# Side-chain swaps in an antibody Fv against Moritella acylphosphatase

Target, acylphosphatase from Moritella: MSQQGNQIIVHGRVQMVGFRYATAQQALQLGLTGHAINLKNGDVEVQIFGDKTELDKLIIWLREGPDTAQVDALEISALDYKMLSSFTQG

Starting Fv, heavy chain (HC) and light chain (LC): VH: EVQLVQSGAEVKKPGESLKISCKGSGYDFPVQFIGWVRQMPGKGLEWMGIINAKFGALRYSPSFQGQVTISADKSITTAYLQWSSLKASDTAMYYCARKALIGDTVIVDLWGQGTLVTVSS VL: DIVMTQTPLSSPVTLGQPASISCRSSQSLNKPVRKIRLSWLQQRPGQPPRLLIYEASNRFSGVPDRFSGSGAGTDFTLKISRVEAEDVGVYYCMQDLKRPPTFGGGTKVEIK

Modelled complex:
Amino acid sequence: MSQQGNQIIVHGRVQMVGFRYATAQQALQLGLTGHAINLKNGDVEVQIFGDKTELDKLIIWLREGPDTAQVDALEISALDYKMLSSFTQG
Amino acid sequence: EVQLVQSGAEVKKPGESLKISCKGSGYDFPVQFIGWVRQMPGKGLEWMGIINAKFGALRYSPSFQGQVTISADKSITTAYLQWSSLKASDTAMYYCARKALIGDTVIVDLWGQGTLVTVSS
Amino acid sequence: DIVMTQTPLSSPVTLGQPASISCRSSQSLNKPVRKIRLSWLQQRPGQPPRLLIYEASNRFSGVPDRFSGSGAGTDFTLKISRVEAEDVGVYYCMQDLKRPPTFGGGTKVEIK
């Protein structure tokens, strides 16, 4: 109901395949702020903040990802809301 | 309440075009992925492809790429599967299915009732 | 593609007796990840598939507790503790780890 946050650790072939860019475009469409960054182990960390309904919509999209990626799994956890001005890549 | 309702059975001849539909209701259709699954007579299930109307995401399983067109119209909460030229080997039951977030996992949780397509001369 | 192999192809069972269905994947469904991307579906005669079990062992809402799933890696089992007449149908395993999703060939459960 209220403004919330999620962290999603995205496992798979998700680096160097346009995943962070595609995620940013989807987040923009949903009015979400946060980031998508590459992790050293090959995963992508996504943090998103906004309305719960819109967070869930992005999570559903993330399981599929763009054509160029292969998403194997999501690890989803809650975050306290943070007021941010944009969605950044990395 | 939450449901996927597909268009009715079709009897067609080889070479004819066909567009079948899957209408979602009771949920926010454009953001959920809709997949299409084929079941040939007496056979198992085959994933054909998936679409998300909100984000424009569209993917085909390799064996179906170029064989069918998957589309959606978010204004009437409907996904489509279409052929430009049917073959007898397209005779099958076709299901639509929804991927949704259940708890903390995204899974296929809902299936349409199916559309039987019969292609014979 | 990940190949899903089911056994047996047919499982005739006496009413009230258990049934057990095996599914084997050509690749691990929980490696390198923690979550098992294996589902079980039931298709009753003349009906669409419906979800029974997700993540190998979680019963979906409304599914009777006589259905249970187990397994990890490449080997999975669906059990029906006491088969009822309404359980007649074809059961499929499905992986959703790697694109495209793939299904086992199905196991027909029938009353003998």

The site comprised a helical face including Lys57, Ile60, Trp61 and Glu64, a loop from Gly65 to Ala69, and strands bearing His11 and Gln70 to Ile76. Binder residues are marked HC or LC, and unmarked residues are the target's. Numbering is sequential along each chain. All structures and binding outcomes were predictions from a modelled interface, and none was measured. Each variant was compared with the best design so far, called the parent sequence, and only improvements were carried forward.

## 1. HC F55R/L58F

Against the target, HC F55R/L58F made for a far worse predicted binder. HC Phe55 had rested against Gln26, Gln29, Leu30 and Trp61, while HC Leu58 only grazed Asp67. The variant could not be placed reliably, but a charge may have suited the partly hydrophobic patch poorly.

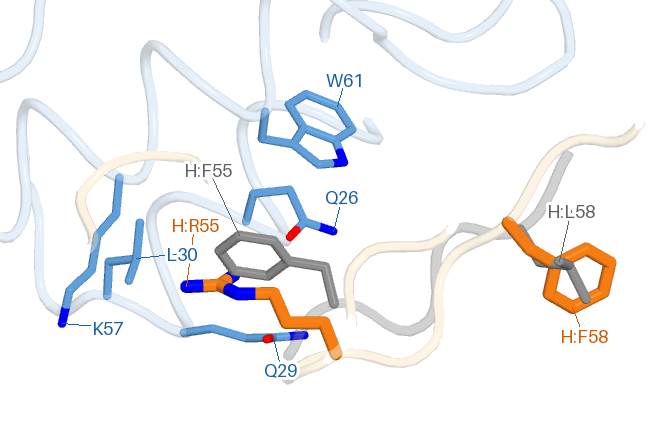
HC F55R/L58F overlaid on the parent pose near Leu30 and Trp61, with old side chains gray, new ones orange and target residues blue. Dashes in these pictures mark polar contacts in a single prediction; the description keeps to bonds found in a majority of the models.

## 2. HC R59P/K99F

HC R59P/K99F was predicted to reduce binding. HC Arg59 had formed salt bridges with Glu64 and Asp67 and a hydrogen bond to the Gly65 backbone, and HC Lys99 had also paired with Glu64. No dependable pose emerged, though removing two positive charges from this acidic patch was a plausible cause.

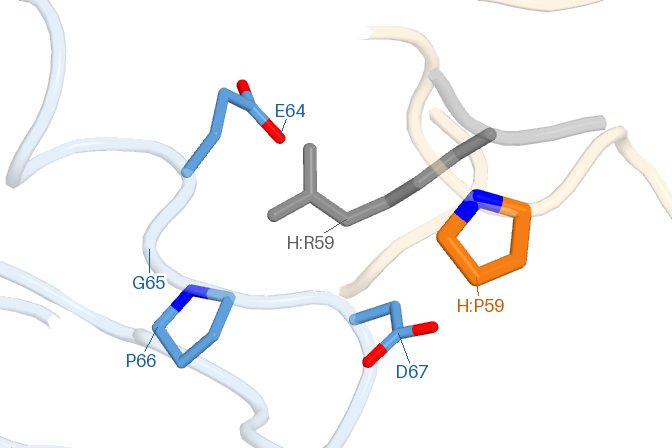
HC R59P beside Glu64, Gly65, Pro66 and Asp67.

## 3. HC R59H/LC K98F

HC R59H/LC K98F likely made a looser binder than the parent sequence, according to the prediction. The new geometry was uncertain. Histidine, shorter and mostly neutral, probably could not replace the HC Arg59 salt bridges, and phenylalanine lacked the charge that had paired LC Lys98 with Asp72.

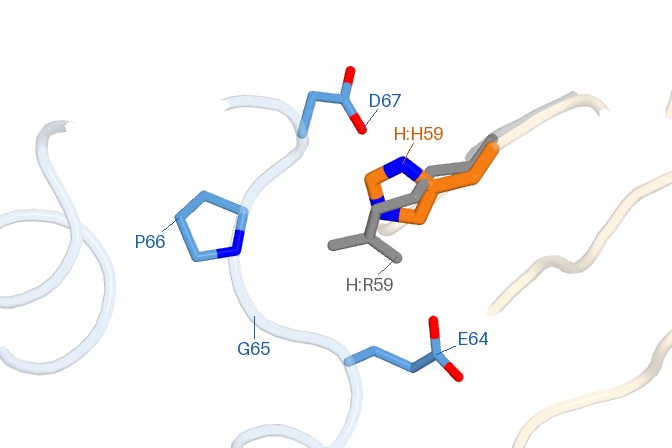
HC R59H overlaid on the parent pose near Glu64 and Asp67.

## 4. HC L101F

HC L101F made for a worse predicted binder. HC Leu101, in CDR-H3, had nestled against Asp56, Ile59 and Ile60. The ring may have been too bulky for this helical surface, although no reliable pose was available to show a clash.

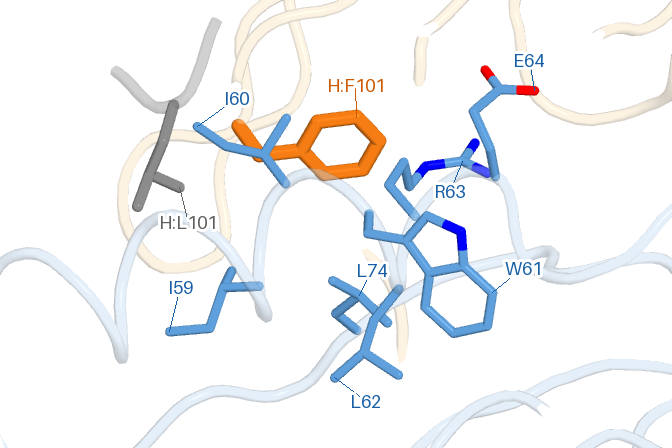
HC L101F overlaid on the parent pose near Ile59, Ile60 and Arg63.

## 5. HC F55L

HC F55L was predicted to enhance binding and was carried forward. Leucine kept the contacts with Gln26, Gln29, Leu30 and Trp61, and LC Pro32 gained packing against His11. A smaller hydrophobic side chain may have let the Fv settle more comfortably.

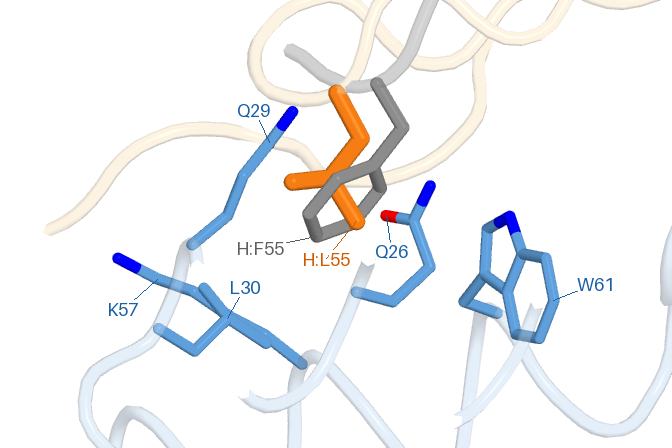
HC F55L among Gln26, Gln29, Leu30 and Trp61.

## 6. HC A57S

HC A57S left predicted binding neither tighter nor looser. Both alanine and serine only brushed Trp61, so the hydroxyl apparently added little. Some packing lapsed elsewhere, including HC Leu55 against Leu30, without evident cost.

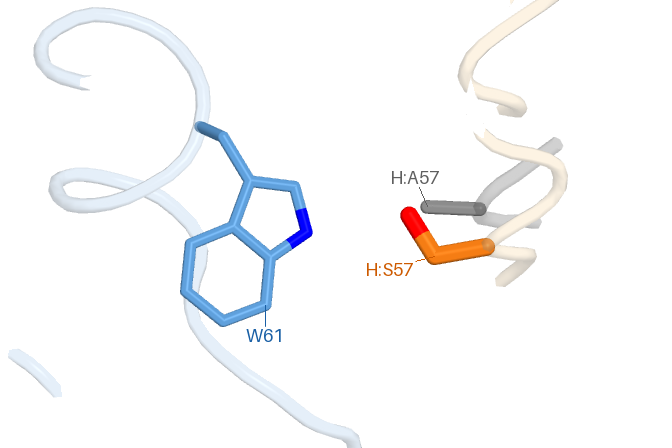
HC A57S next to Trp61.

## 7. LC R34N

LC R34N made for an essentially unchanged binder in the prediction. The salt bridge to Glu75 disappeared and asparagine found no stable partner, while HC Leu55 gained a backbone hydrogen bond to Gln26. The charge pair seemed dispensable, or its loss was offset.

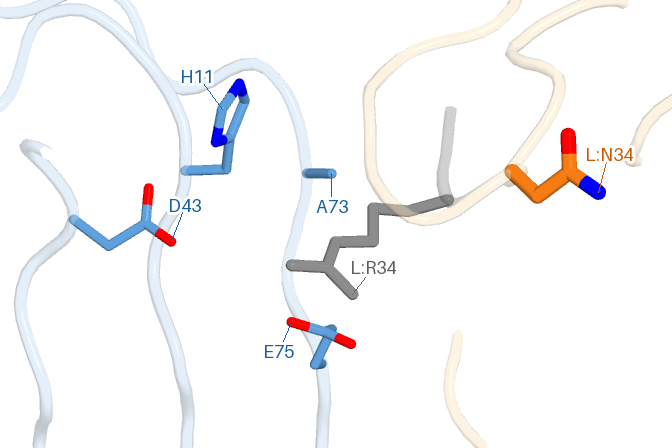
LC R34N near His11, Ala73 and Glu75.

## 8. HC V106I/LC R99N

The prediction for HC V106I/LC R99N was reduced binding. HC Val106 had lain against Ile60 and Arg63, and LC Arg99 had paired with Glu64 and hydrogen-bonded to the backbone of Asp67 and Ala69. The variant had no trustworthy pose. Asparagine may have been too short to reach the loop, or isoleucine may have crowded the helix.

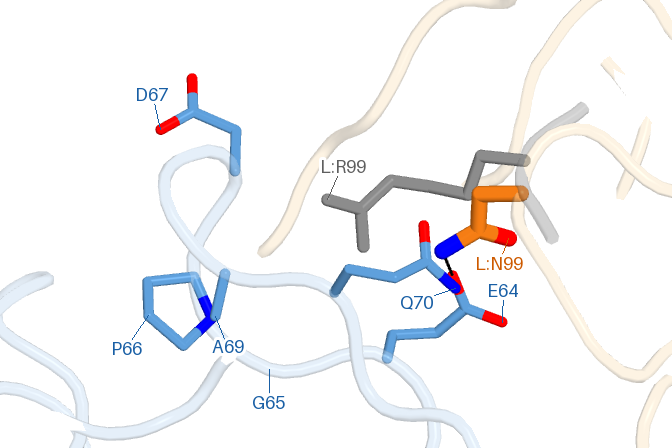
LC R99N beside Glu64, Asp67 and Ala69.

## 9. HC Q32S/LC K35P

HC Q32S/LC K35P gave a modelled binder about as tight as the parent sequence. HC Ser32 lost a faint contact with Ile60, and LC Pro35 skimmed Ala73 where lysine had skimmed Leu74. Both positions appeared peripheral, and the loss of LC Pro32 packing against His11 was tolerated.

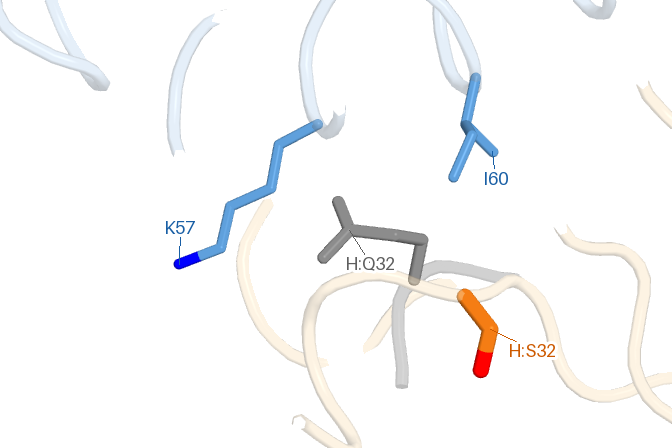
HC Q32S near Lys57 and Ile60.

## 10. HC P30T/LC K31T

Against the target, HC P30T/LC K31T made for a better predicted binder, and both swaps were kept. LC Thr31 packed against Ala73, whereas lysine had hardly reached Asp72. HC Thr30, like proline, only grazed Lys57, and HC Lys54 gained a backbone hydrogen bond to Gln29. The added contacts may have helped, but neither swap was tested alone.

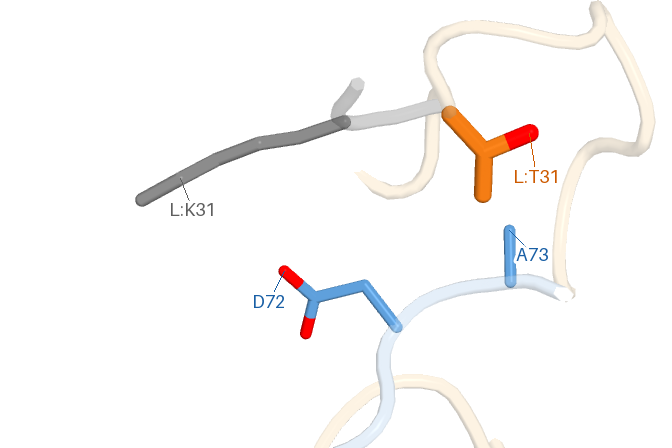
LC K31T beside Asp72 and Ala73.

## 11. HC K54D/LC K98R

HC K54D/LC K98R enhanced computed binding and entered the parent sequence. HC Asp54 formed a salt bridge with Lys57 in place of the backbone bond to Gln29. LC Arg98 kept lysine's contacts with Gln70 and Asp72 and added a hydrogen bond to Gln70. Better polar pairing presumably outweighed losses elsewhere, including HC Leu101 against Ile60.

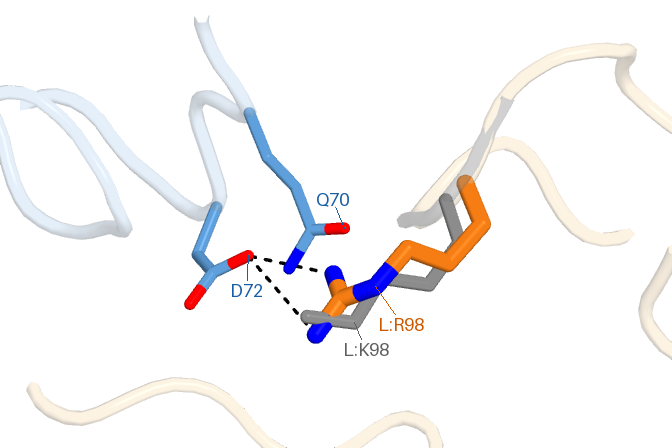
LC K98R beside Gln70 and Asp72.

## 12. LC P32N/R99Y

LC P32N/R99Y made predicted binding far looser. LC Asn32 stayed against His11 and added a hydrogen bond, but LC Tyr99 merely brushed Glu64, where arginine had bonded to the backbone of Glu64, Pro66 and Ala69. HC Arg59 also lost its bonds to Glu64 and Gly65. Disruption of this network probably outweighed the gains, which included a salt bridge from LC Asp96 to Arg63.

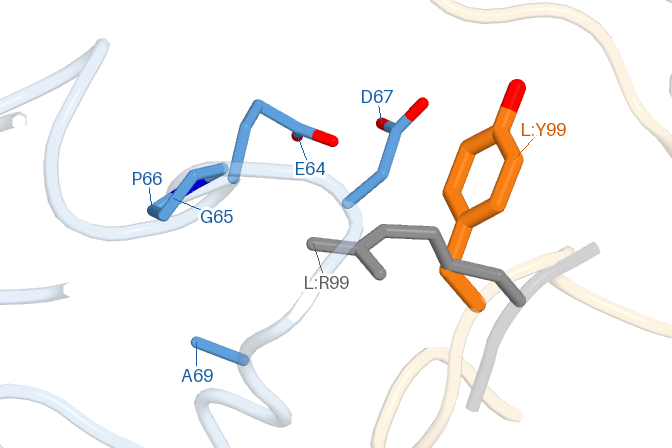
LC R99Y near Glu64, Pro66 and Ala69.

## 13. HC Q32A/A57F

HC Q32A/A57F made for a better modelled binder and was retained. HC Phe57 lay against Trp61 and Glu64, where alanine had scarcely reached Trp61, while HC position 32 remained marginal. HC Leu101 regained Ile60, although HC Phe33 and HC Leu55 lost their packing with Trp61. The ring plausibly filled unused space, but its effect was not isolated.

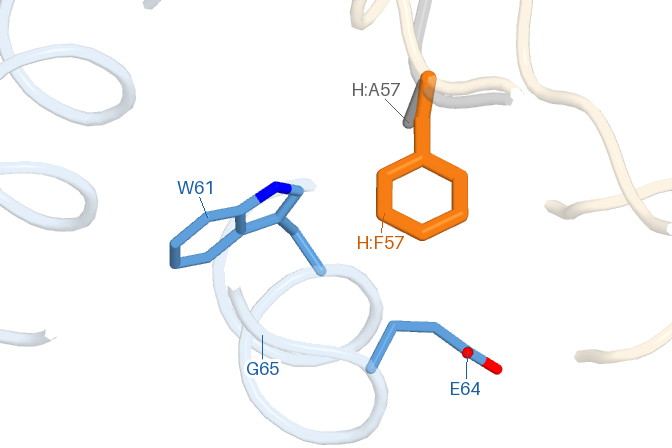
HC A57F beside Trp61, Glu64 and Gly65.

## 14. HC F57I/D104Y

HC F57I/D104Y was predicted to do little to binding. HC Ile57 kept Trp61 but lost Glu64, while HC Tyr104 packed against Ile76 and Ser77, where aspartate had only skimmed Ile76. HC Leu55 gained packing and LC Arg99 lost some backbone bonds, so gains and losses may have cancelled.

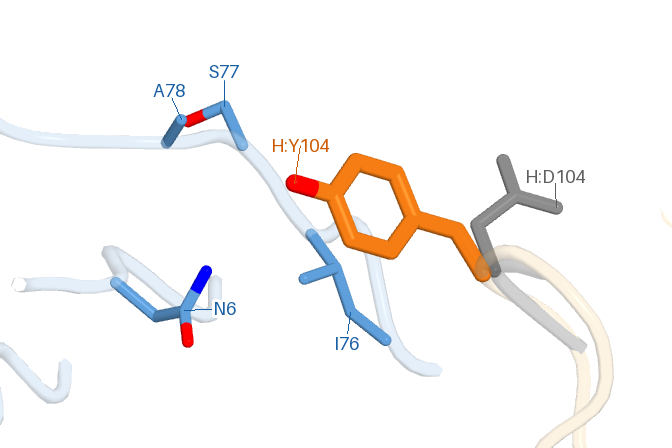
HC D104Y near Ile76 and Ser77.

## 15. LC V33Y/D96E

LC V33Y/D96E was expected to bind neither more tightly nor more loosely than the parent sequence. LC Tyr33 kept Glu75, traded His11 for Ile9 and hydrogen-bonded to Asp43. LC Glu96 preserved the backbone hydrogen bond to Arg63, which apparently tolerated the longer side chain.

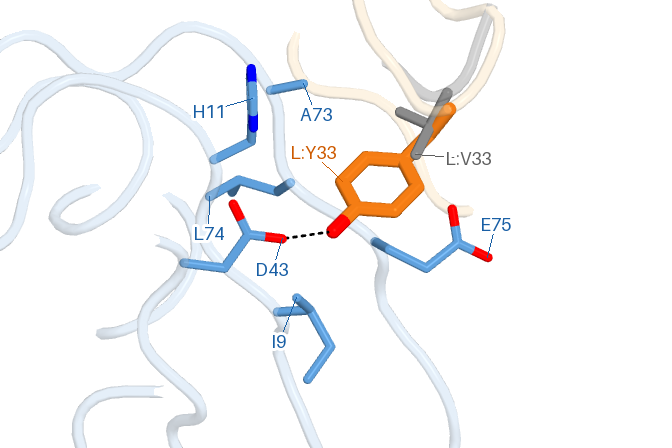
LC V33Y among Ile9, His11, Asp43 and Glu75.

## 16. HC R59L/LC R99W

HC R59L/LC R99W made for a worse predicted binder. Neither new residue held a lasting target contact. The arginines had supplied salt bridges to Glu64 and Asp67 and hydrogen bonds along the loop backbone, which hydrophobic side chains presumably could not replace.

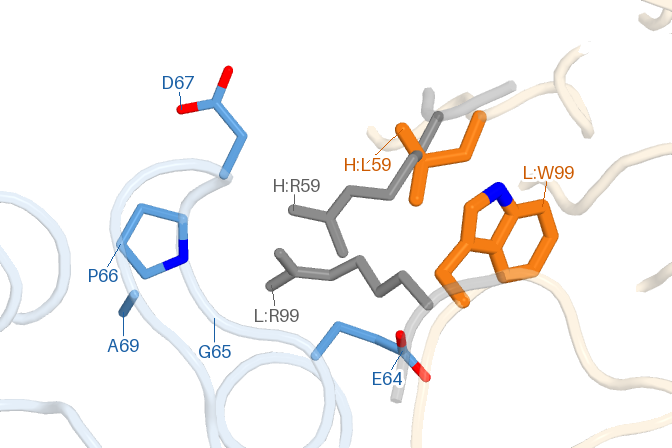
HC R59L/LC R99W near Glu64, Gly65, Pro66, Asp67 and Ala69.

## 17. LC K35N

LC K35N had little effect on computed binding. Lysine's hydrogen bond to the Leu74 backbone gave way to a glancing contact, and LC Thr31 lost its packing against Asp72. Neither interaction seemed essential.

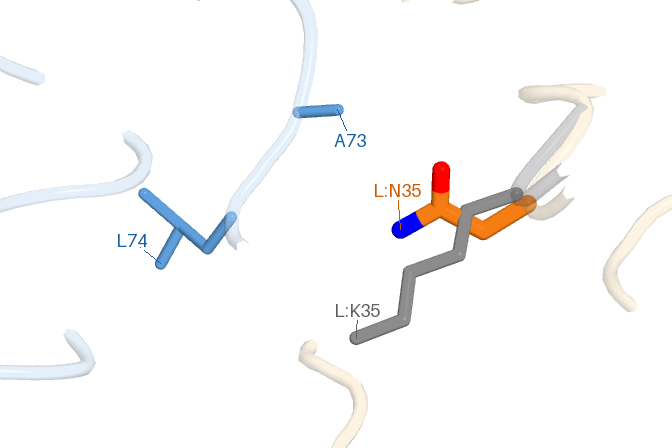
LC K35N beside Ala73 and Leu74.

## 18. HC D104M/LC L97Q

HC D104M/LC L97Q left predicted binding about as tight as before. HC Met104 turned a faint contact with Ile76 into packing. LC Gln97 stayed against Asp72 and added hydrogen bonds to Arg63, Gln70 and Asp72. The extra contacts did not explain the flat result, though burying polar groups may have offset them.

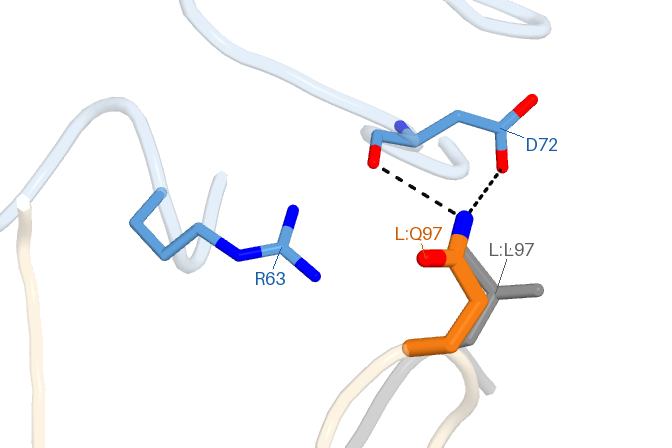
LC L97Q near Arg63 and Asp72.

## The best design

Variant 13 was the best overall and was predicted to bind far better than the start. It carried HC P30T/Q32A/K54D/F55L/A57F and LC K31T/K98R, and its interface was modelled with confidence.

Final sequence: VH: EVQLVQSGAEVKKPGESLKISCKGSGYDFTVAFIGWVRQMPGKGLEWMGIINADLGFLRYSPSFQGQVTISADKSITTAYLQWSSLKASDTAMYYCARKALIGDTVIVDLWGQGTLVTVSS VL: DIVMTQTPLSSPVTLGQPASISCRSSQSLNTPVRKIRLSWLQQRPGQPPRLLIYEASNRFSGVPDRFSGSGAGTDFTLKISRVEAEDVGVYYCMQDLRRPPTFGGGTKVEIK

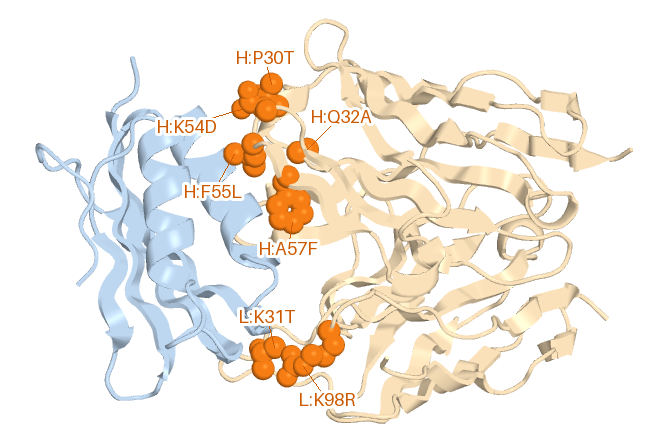
The final complex, with the target pale blue, the binder pale orange and side chains that differ from the start as orange spheres.

## What the predictions favored

The predictions favored long, positive hydrogen-bond donors around Glu64 and the following loop: HC Arg59, HC Lys99 and LC Arg99. Every variant that replaced one fared worse, although each carried two swaps. Complementary charges also featured at HC Asp54, opposite Lys57, and LC Arg98, opposite Asp72.

On the helical face, they favored hydrophobic side chains sized to the space, alongside the packing of HC Val31, HC Phe33 and HC Val106. Leucine outperformed phenylalanine at HC positions 55 and 101, while paired swaps suggested a large hydrophobic residue at HC position 57. Along the strands, a compact LC Thr31 accompanied a gain, whereas LC positions 33 to 35 and HC position 104 accepted changes with little effect.

The modelled results argued against removing the positive charges around Glu64, against an aromatic ring at HC position 101 and, less directly, against placing a charge beside Leu30 and Trp61.